An aspartate in a proline-rich loop marked one edge of the binding site on this target, a DUF4314 domain-containing protein from Eubacteriales. From there the site ran across a second loop to a leucine-bearing surface of strands. The binder was a nanobody. All structures and binding changes described here were predicted by computation, and none was observed experimentally.

Target sequence: MNANQWNYRVQYARDHYPPGTRVRLLNMPDDPQPIPPGTTGTVLAVDDAGQLLMNWDNGRALSLLPGTDSFEVISRPKAKDVQRHKGEAR

Starting nanobody: QLQLVESGGGLVQAGGSMRLSCAASGTISGYLMGWHRQAPGKQRELVAKIFGDITTYDDSVKGRFTISRDNTKNTVYLQMNSLKVEDTAVYYCAAPTMTRGGPDYWGQGTQVTVSS

Numbering runs sequentially along each chain and follows no antibody scheme. In the starting complex, the first baseline, CDR3 lay along target Ala61 to Ser63 and reached that aspartate, Asp31, while CDR1 and CDR2 met the strands around target Leu44 and Asn55.

## Glutamine at 101

Introducing glutamine in place of Gly101 in CDR3 decreased the binder's predicted affinity. The glycine backbone had hydrogen-bonded to target Asp31. The variant could not be placed with confidence, so the idea that a side chain crowded or strained this turn is only an inference.

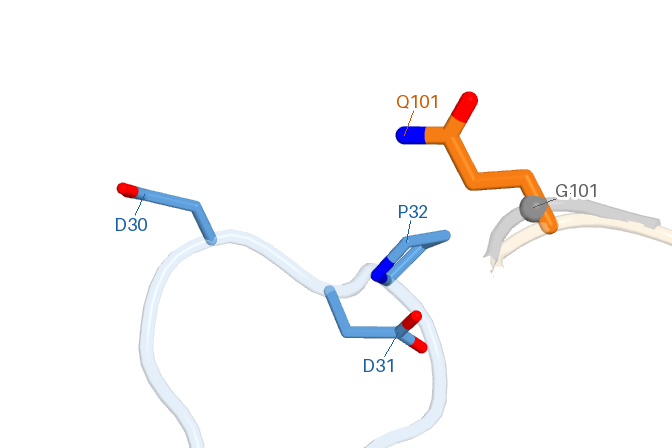
Glutamine in place of Gly101 near target Asp30, Asp31 and Pro32, with the old residue gray, the new one orange and the target's residues blue. Only one of the repeated predictions is pictured each time, with dashes for its possible hydrogen bonds; the text counts only contacts that most of the models share.

## Valine at 51

Per the model, valine in place of Phe51 in CDR2 probably left recognition intact. The ring had rested against target Leu44 and Leu53, whereas valine reached only Leu44. Binder Ile54 lost its packing with target Leu44, and binder Arg100 exchanged packing against target Asp31 for a hydrogen bond to the Pro29 backbone. These shifts may have offset each other, and the baseline kept phenylalanine.

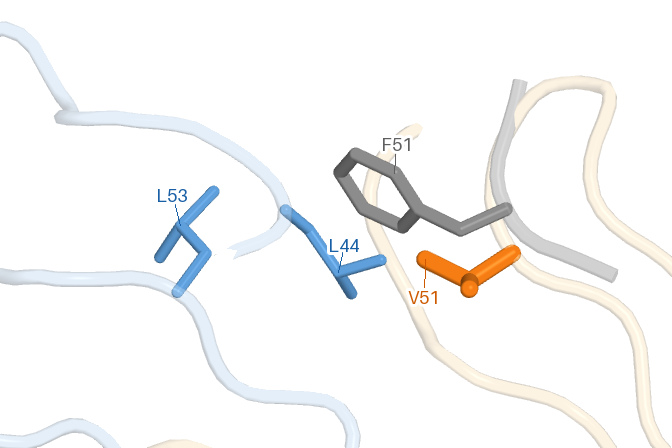
Valine in place of Phe51, with target Leu44 and Leu53.

## Isoleucine at 99

With isoleucine in place of Thr99 in CDR3, predicted binding stayed level. Both residues merely grazed target Leu62, so the added hydrophobic surface apparently had little to lie against. Threonine remained.

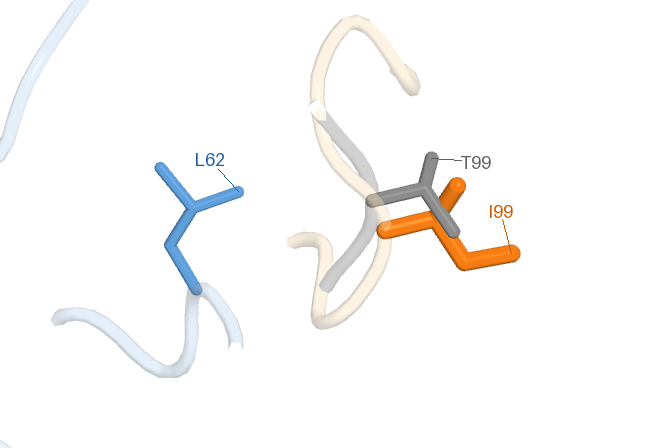
Isoleucine in place of Thr99, beside target Leu62.

## Isoleucine at 97

The design carrying isoleucine in place of Thr97 underperformed the baseline in modelled binding. This CDR3 threonine had formed a main-chain hydrogen bond with the backbone of target Leu62. Isoleucine could make the same bond in principle, but it gave no reliable pose. Perhaps the extra bulk or the missing hydroxyl disturbed the loop.

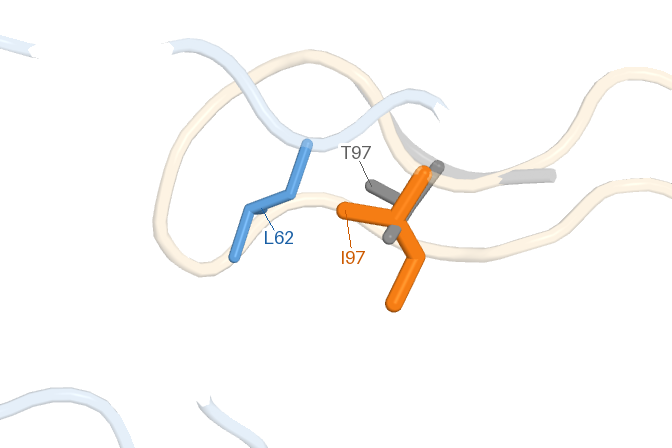
Isoleucine in place of Thr97, beside target Leu62.

## Threonine at 101

Threonine in place of Gly101 was a large predicted setback. The model no longer settled on a binding geometry, leaving the fate of the backbone bond to target Asp31 unknown. Since glutamine had also fared poorly, this turn of the binder may depend on glycine's small size or conformational freedom, and a beta-branched residue would be especially restrictive.

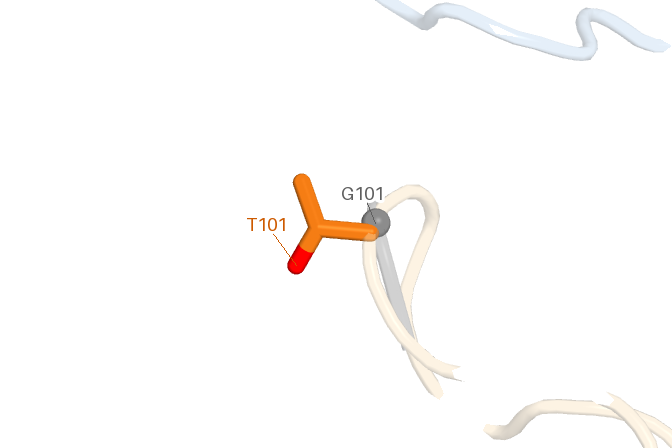
Threonine in place of Gly101, with the variant laid onto the earlier design's pose.

## Glutamine at 49

Putting glutamine in place of Lys49 in CDR2 left computed affinity essentially unchanged. Lysine had hydrogen-bonded to target Asn55 and the backbone of Trp56. Glutamine bonded to the backbone of target Gly59 instead, and binder Pro96 gained contact with target Arg60. One polar arrangement seemed about as good as the other, and the substitution was not kept.

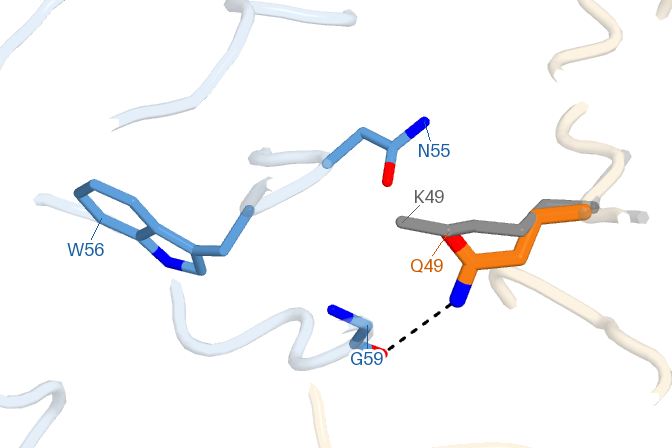
Glutamine in place of Lys49, with target Asn55, Trp56 and Gly59.

## Phenylalanine at 98

According to the model, phenylalanine in place of Met98 in CDR3 probably enhanced recognition, and by a wide margin. Methionine had lain against target Leu53 and Ala61 while its backbone hydrogen-bonded to Ser63. Phenylalanine preserved all of that and also reached Leu44, suggesting that a broad, rigid ring covered this hydrophobic patch more fully.

Elsewhere, binder Pro96 came against target Arg60 and binder Asp104 formed a salt bridge with it, although binder Arg100 lost its packing against target Asp31. This design became the baseline.

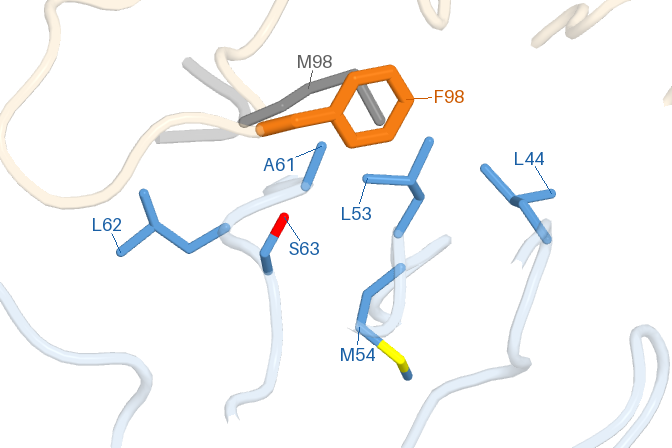
Phenylalanine in place of Met98, among target residues including Leu44, Leu53, Ala61 and Ser63.

## Leucine at 99

Given leucine in place of Thr99, expected binding held steady against the new baseline. Like isoleucine before it, leucine only brushed target Leu62, just as threonine did. This side chain appeared peripheral to the interface, and threonine was retained.

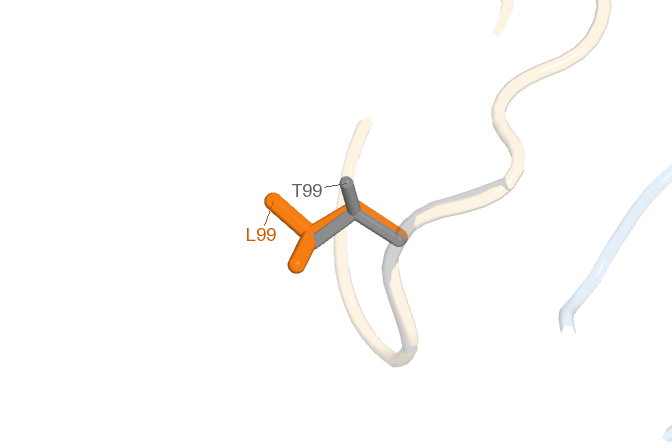
Leucine in place of Thr99 in the binder.

## Isoleucine at 100

The binder with isoleucine in place of Arg100 fell far short of the baseline in predicted binding. This CDR3 arginine had made salt bridges with target Asp31 and Asp69, hydrogen-bonded to the Ser63 backbone and lain against Met28, Leu62 and Leu65. No trustworthy pose emerged for the variant. A short, neutral side chain was presumably a poor match for a site that combines hydrophobic surface with acidic groups.

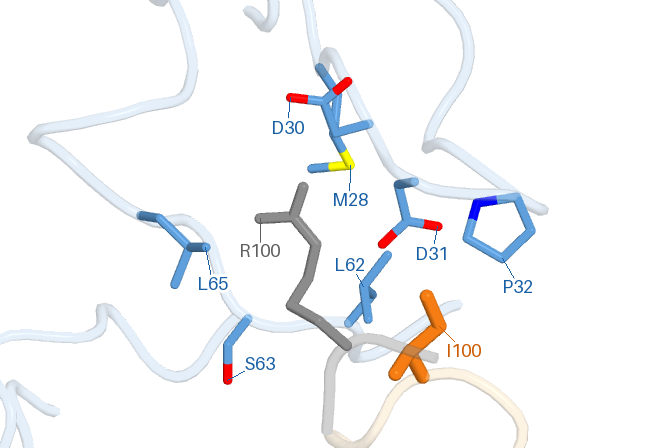
Isoleucine in place of Arg100, with target residues including Met28, Asp31, Leu62, Ser63 and Leu65.

## Asparagine at 51

Asparagine in place of Phe51 amounted to a major setback in the predictions. In this baseline the binder's ring leaned on target Leu44, and with asparagine the complex could not be modelled confidently. Valine had been tolerated earlier, so the likely difficulty was putting a polar amide against a nonpolar surface.

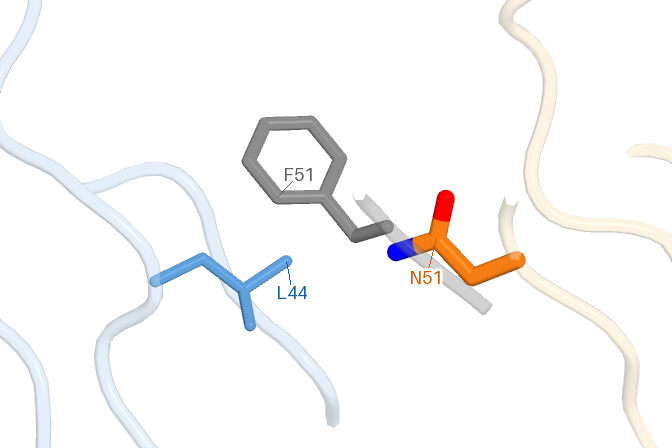
Asparagine in place of Phe51, beside target Leu44.

## Leucine at 104

Introducing leucine in place of Asp104 in CDR3 sharply decreased predicted affinity. The salt bridge to target Arg60 gave way to a glancing contact, and binder Arg100 lost its packing against target Leu62. The charge pair, which had appeared along with binder Phe98, therefore seemed to be an important part of the interface.

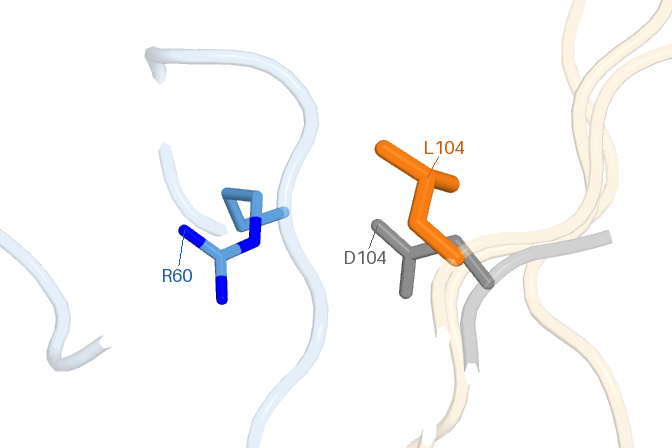
Leucine in place of Asp104, beside target Arg60.

## Leucine at 96

The model indicated that leucine in place of Pro96 in CDR3 probably improved recognition. Proline had sat against target Arg60 and Ala61, while leucine only skimmed Gly59 and Ala61. Binder Phe51 regained contact with target Leu53, and binder Lys49 lost packing against target Asn55.

The local contacts did not explain the gain, though removing proline's backbone constraint may have let the loop settle better. Leu96 joined Phe98 in the baseline.

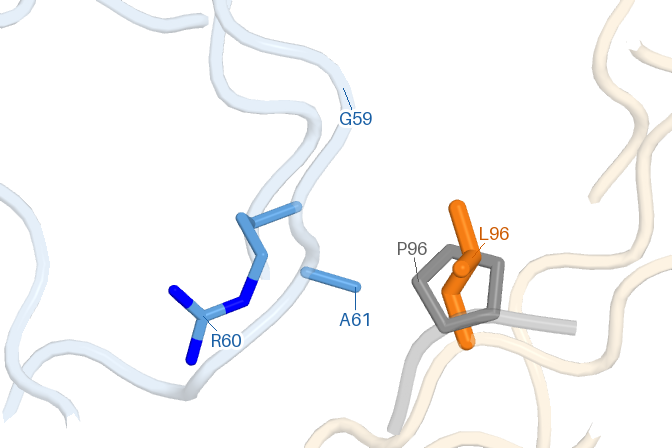
Leucine in place of Pro96, with target Gly59, Arg60 and Ala61.

## Tyrosine at 100

Computed binding dropped steeply with tyrosine in place of Arg100. In the updated baseline, the binder's arginine bridged target Asp31 and Asp69, bonded to the backbones of Pro29 and Ser63, and contacted Met28 and Leu65. Tyrosine simply rested against Asp31. Its bulk and hydroxyl apparently could not stand in for a positively charged guanidinium group.

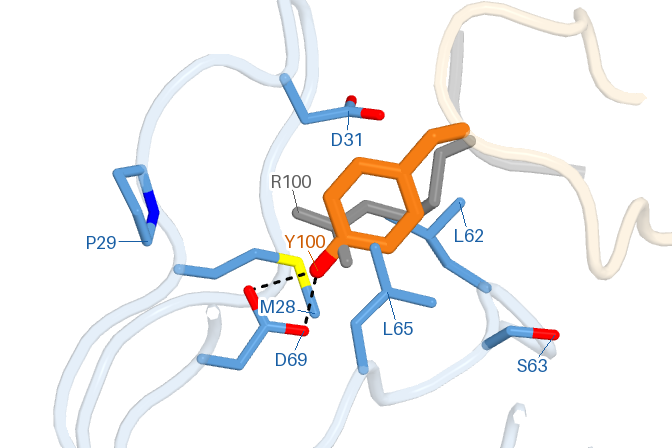
Tyrosine in place of Arg100, with target residues including Met28, Pro29, Asp31, Ser63 and Asp69.

## Methionine at 98

A design with methionine back in place of Phe98 trailed the baseline in predicted binding. The backbone bonds to target Ser63 survived, as did the packing against Leu53 and Ala61, but the contact with Leu44 disappeared. This reversal supported the view that the ring's reach to Leu44 mattered, and the binder kept Phe98.

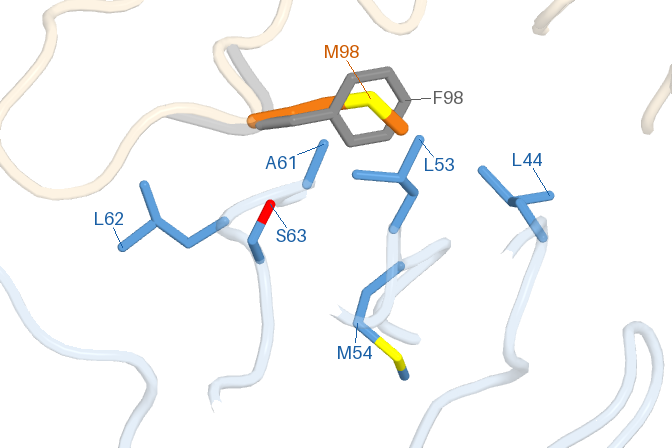
Methionine in place of Phe98, among target residues including Leu44, Leu53, Ala61 and Ser63.

## Valine at 51 revisited

Valine in place of Phe51, now tested alongside Leu96 and Phe98, came out as a predicted setback. Once more it kept target Leu44 and lost Leu53. This time binder Leu32 as well as Ile54 came away from Leu44, and binder Thr56 lost its hydrogen bond to target Asn55. That wider loosening may explain why a substitution that was neutral in the starting design carried a cost here.

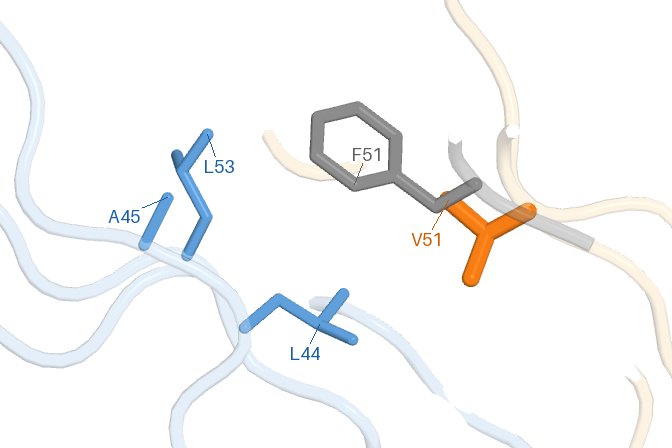
Valine in place of Phe51, with target Leu44, Ala45 and Leu53.

## Asparagine at 100

Placing asparagine in the binder in place of Arg100 greatly reduced modelled affinity. Asparagine hydrogen-bonded to target Asp31 and touched Leu62, but the arginine's salt bridges were gone. The losses spread along CDR3: Thr97 lost its backbone bond to target Leu62, Gly101 its bond to target Asp31, and Asp104 its salt bridge to target Arg60. Arginine may thus have helped to hold the whole loop in register.

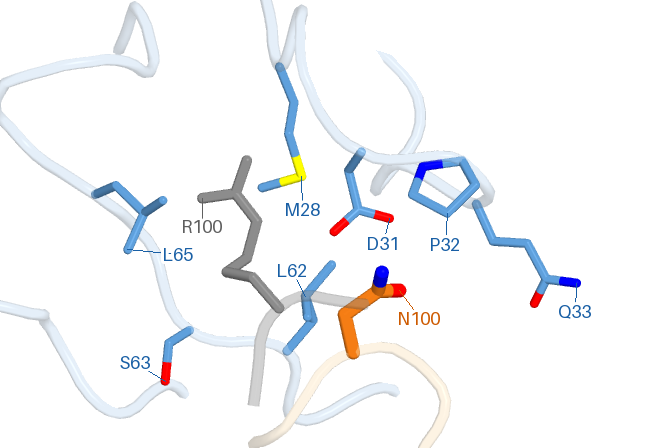
Asparagine in place of Arg100, with target residues including Met28, Asp31, Leu62 and Ser63.

## Isoleucine at 56

Per the model, isoleucine in place of Thr56 in CDR2 probably strengthened recognition. Threonine had hydrogen-bonded to target Asn55, and isoleucine packed against that residue instead. A hydrogen bond that competes with water often yields little net energy, so a larger nonpolar contact may have been the better exchange. Ile56 was carried into the baseline.

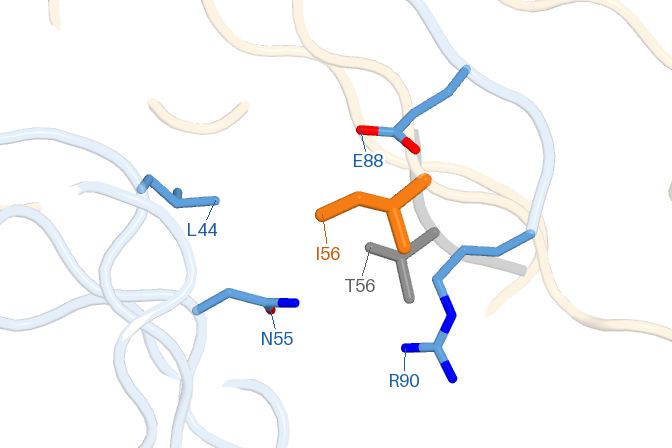
Isoleucine in place of Thr56, with target Leu44, Asn55, Glu88 and Arg90.

## Methionine at 100

With methionine in place of Arg100, predicted binding fell a long way. Methionine lay against target Asp31 and Pro32 but reproduced none of the arginine's salt bridges or hydrogen bonds, and binder Gly101 lost its backbone bond to Asp31. Length and flexibility seemed insufficient without the charged, hydrogen-bonding tip that every replacement here had lacked.

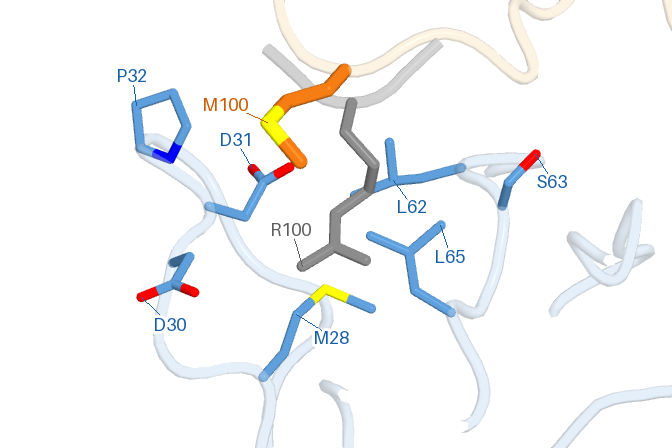
Methionine in place of Arg100, with target residues including Met28, Asp31, Pro32 and Leu65.

## Leucine at 98

The design bearing leucine in place of Phe98 ranked far below the baseline in computed binding. Leucine kept the backbone bonds to target Ser63 and the contact with Ala61, but reached neither Leu44 nor Leu53. The outcomes at this binder position seemed to track coverage of the patch, with phenylalanine spanning it, methionine covering part and leucine the least.

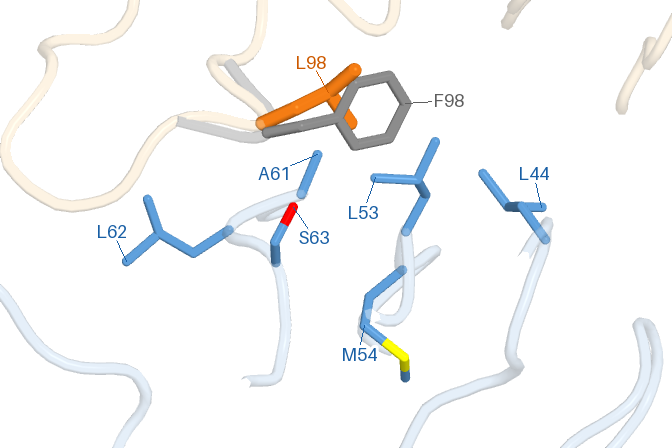
Leucine in place of Phe98, among target residues including Leu44, Leu53, Ala61 and Ser63.

## The resulting design

The best design overall carried isoleucine in place of Thr56, leucine in place of Pro96 and phenylalanine in place of Met98. Its predicted binding was far better than that of the starting nanobody, and its interface was modelled with confidence.

Final sequence: QLQLVESGGGLVQAGGSMRLSCAASGTISGYLMGWHRQAPGKQRELVAKIFGDITIYDDSVKGRFTISRDNTKNTVYLQMNSLKVEDTAVYYCAALTFTRGGPDYWGQGTQVTVSS

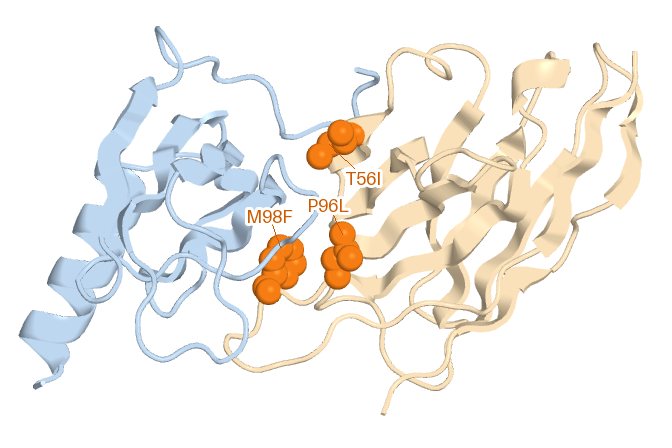
The whole final complex, with the target pale blue, the binder pale orange and the side chains that differ from the start as orange spheres.

## What the target wants from a binder

The predictions favored a CDR3 that paired its backbone with target Leu62 and Ser63 and matched the chemistry on either side. That meant an aromatic ring at binder position 98 to span target Leu44, Leu53 and Ala61, an arginine at 100 to engage target Asp31 and Asp69, and an aspartate at 104 facing target Arg60. Within the same loop, glycine at 101 and threonine at 97 were best left alone, leucine was preferred to proline at 96, and extra hydrophobicity at 99 brought nothing.

In CDR2 the model favored phenylalanine at 51 against the target's strand leucines and isoleucine at 56 against target Asn55, while position 49 accepted either lysine or glutamine. The substitutions it disfavored were those that removed the binder's charge at 100 or 104, added a side chain at 101, put isoleucine at 97, gave up the ring at 98, or made position 51 polar. Once CDR3 carried Leu96 and Phe98, even a smaller hydrophobic residue at 51 was predicted to weaken binding.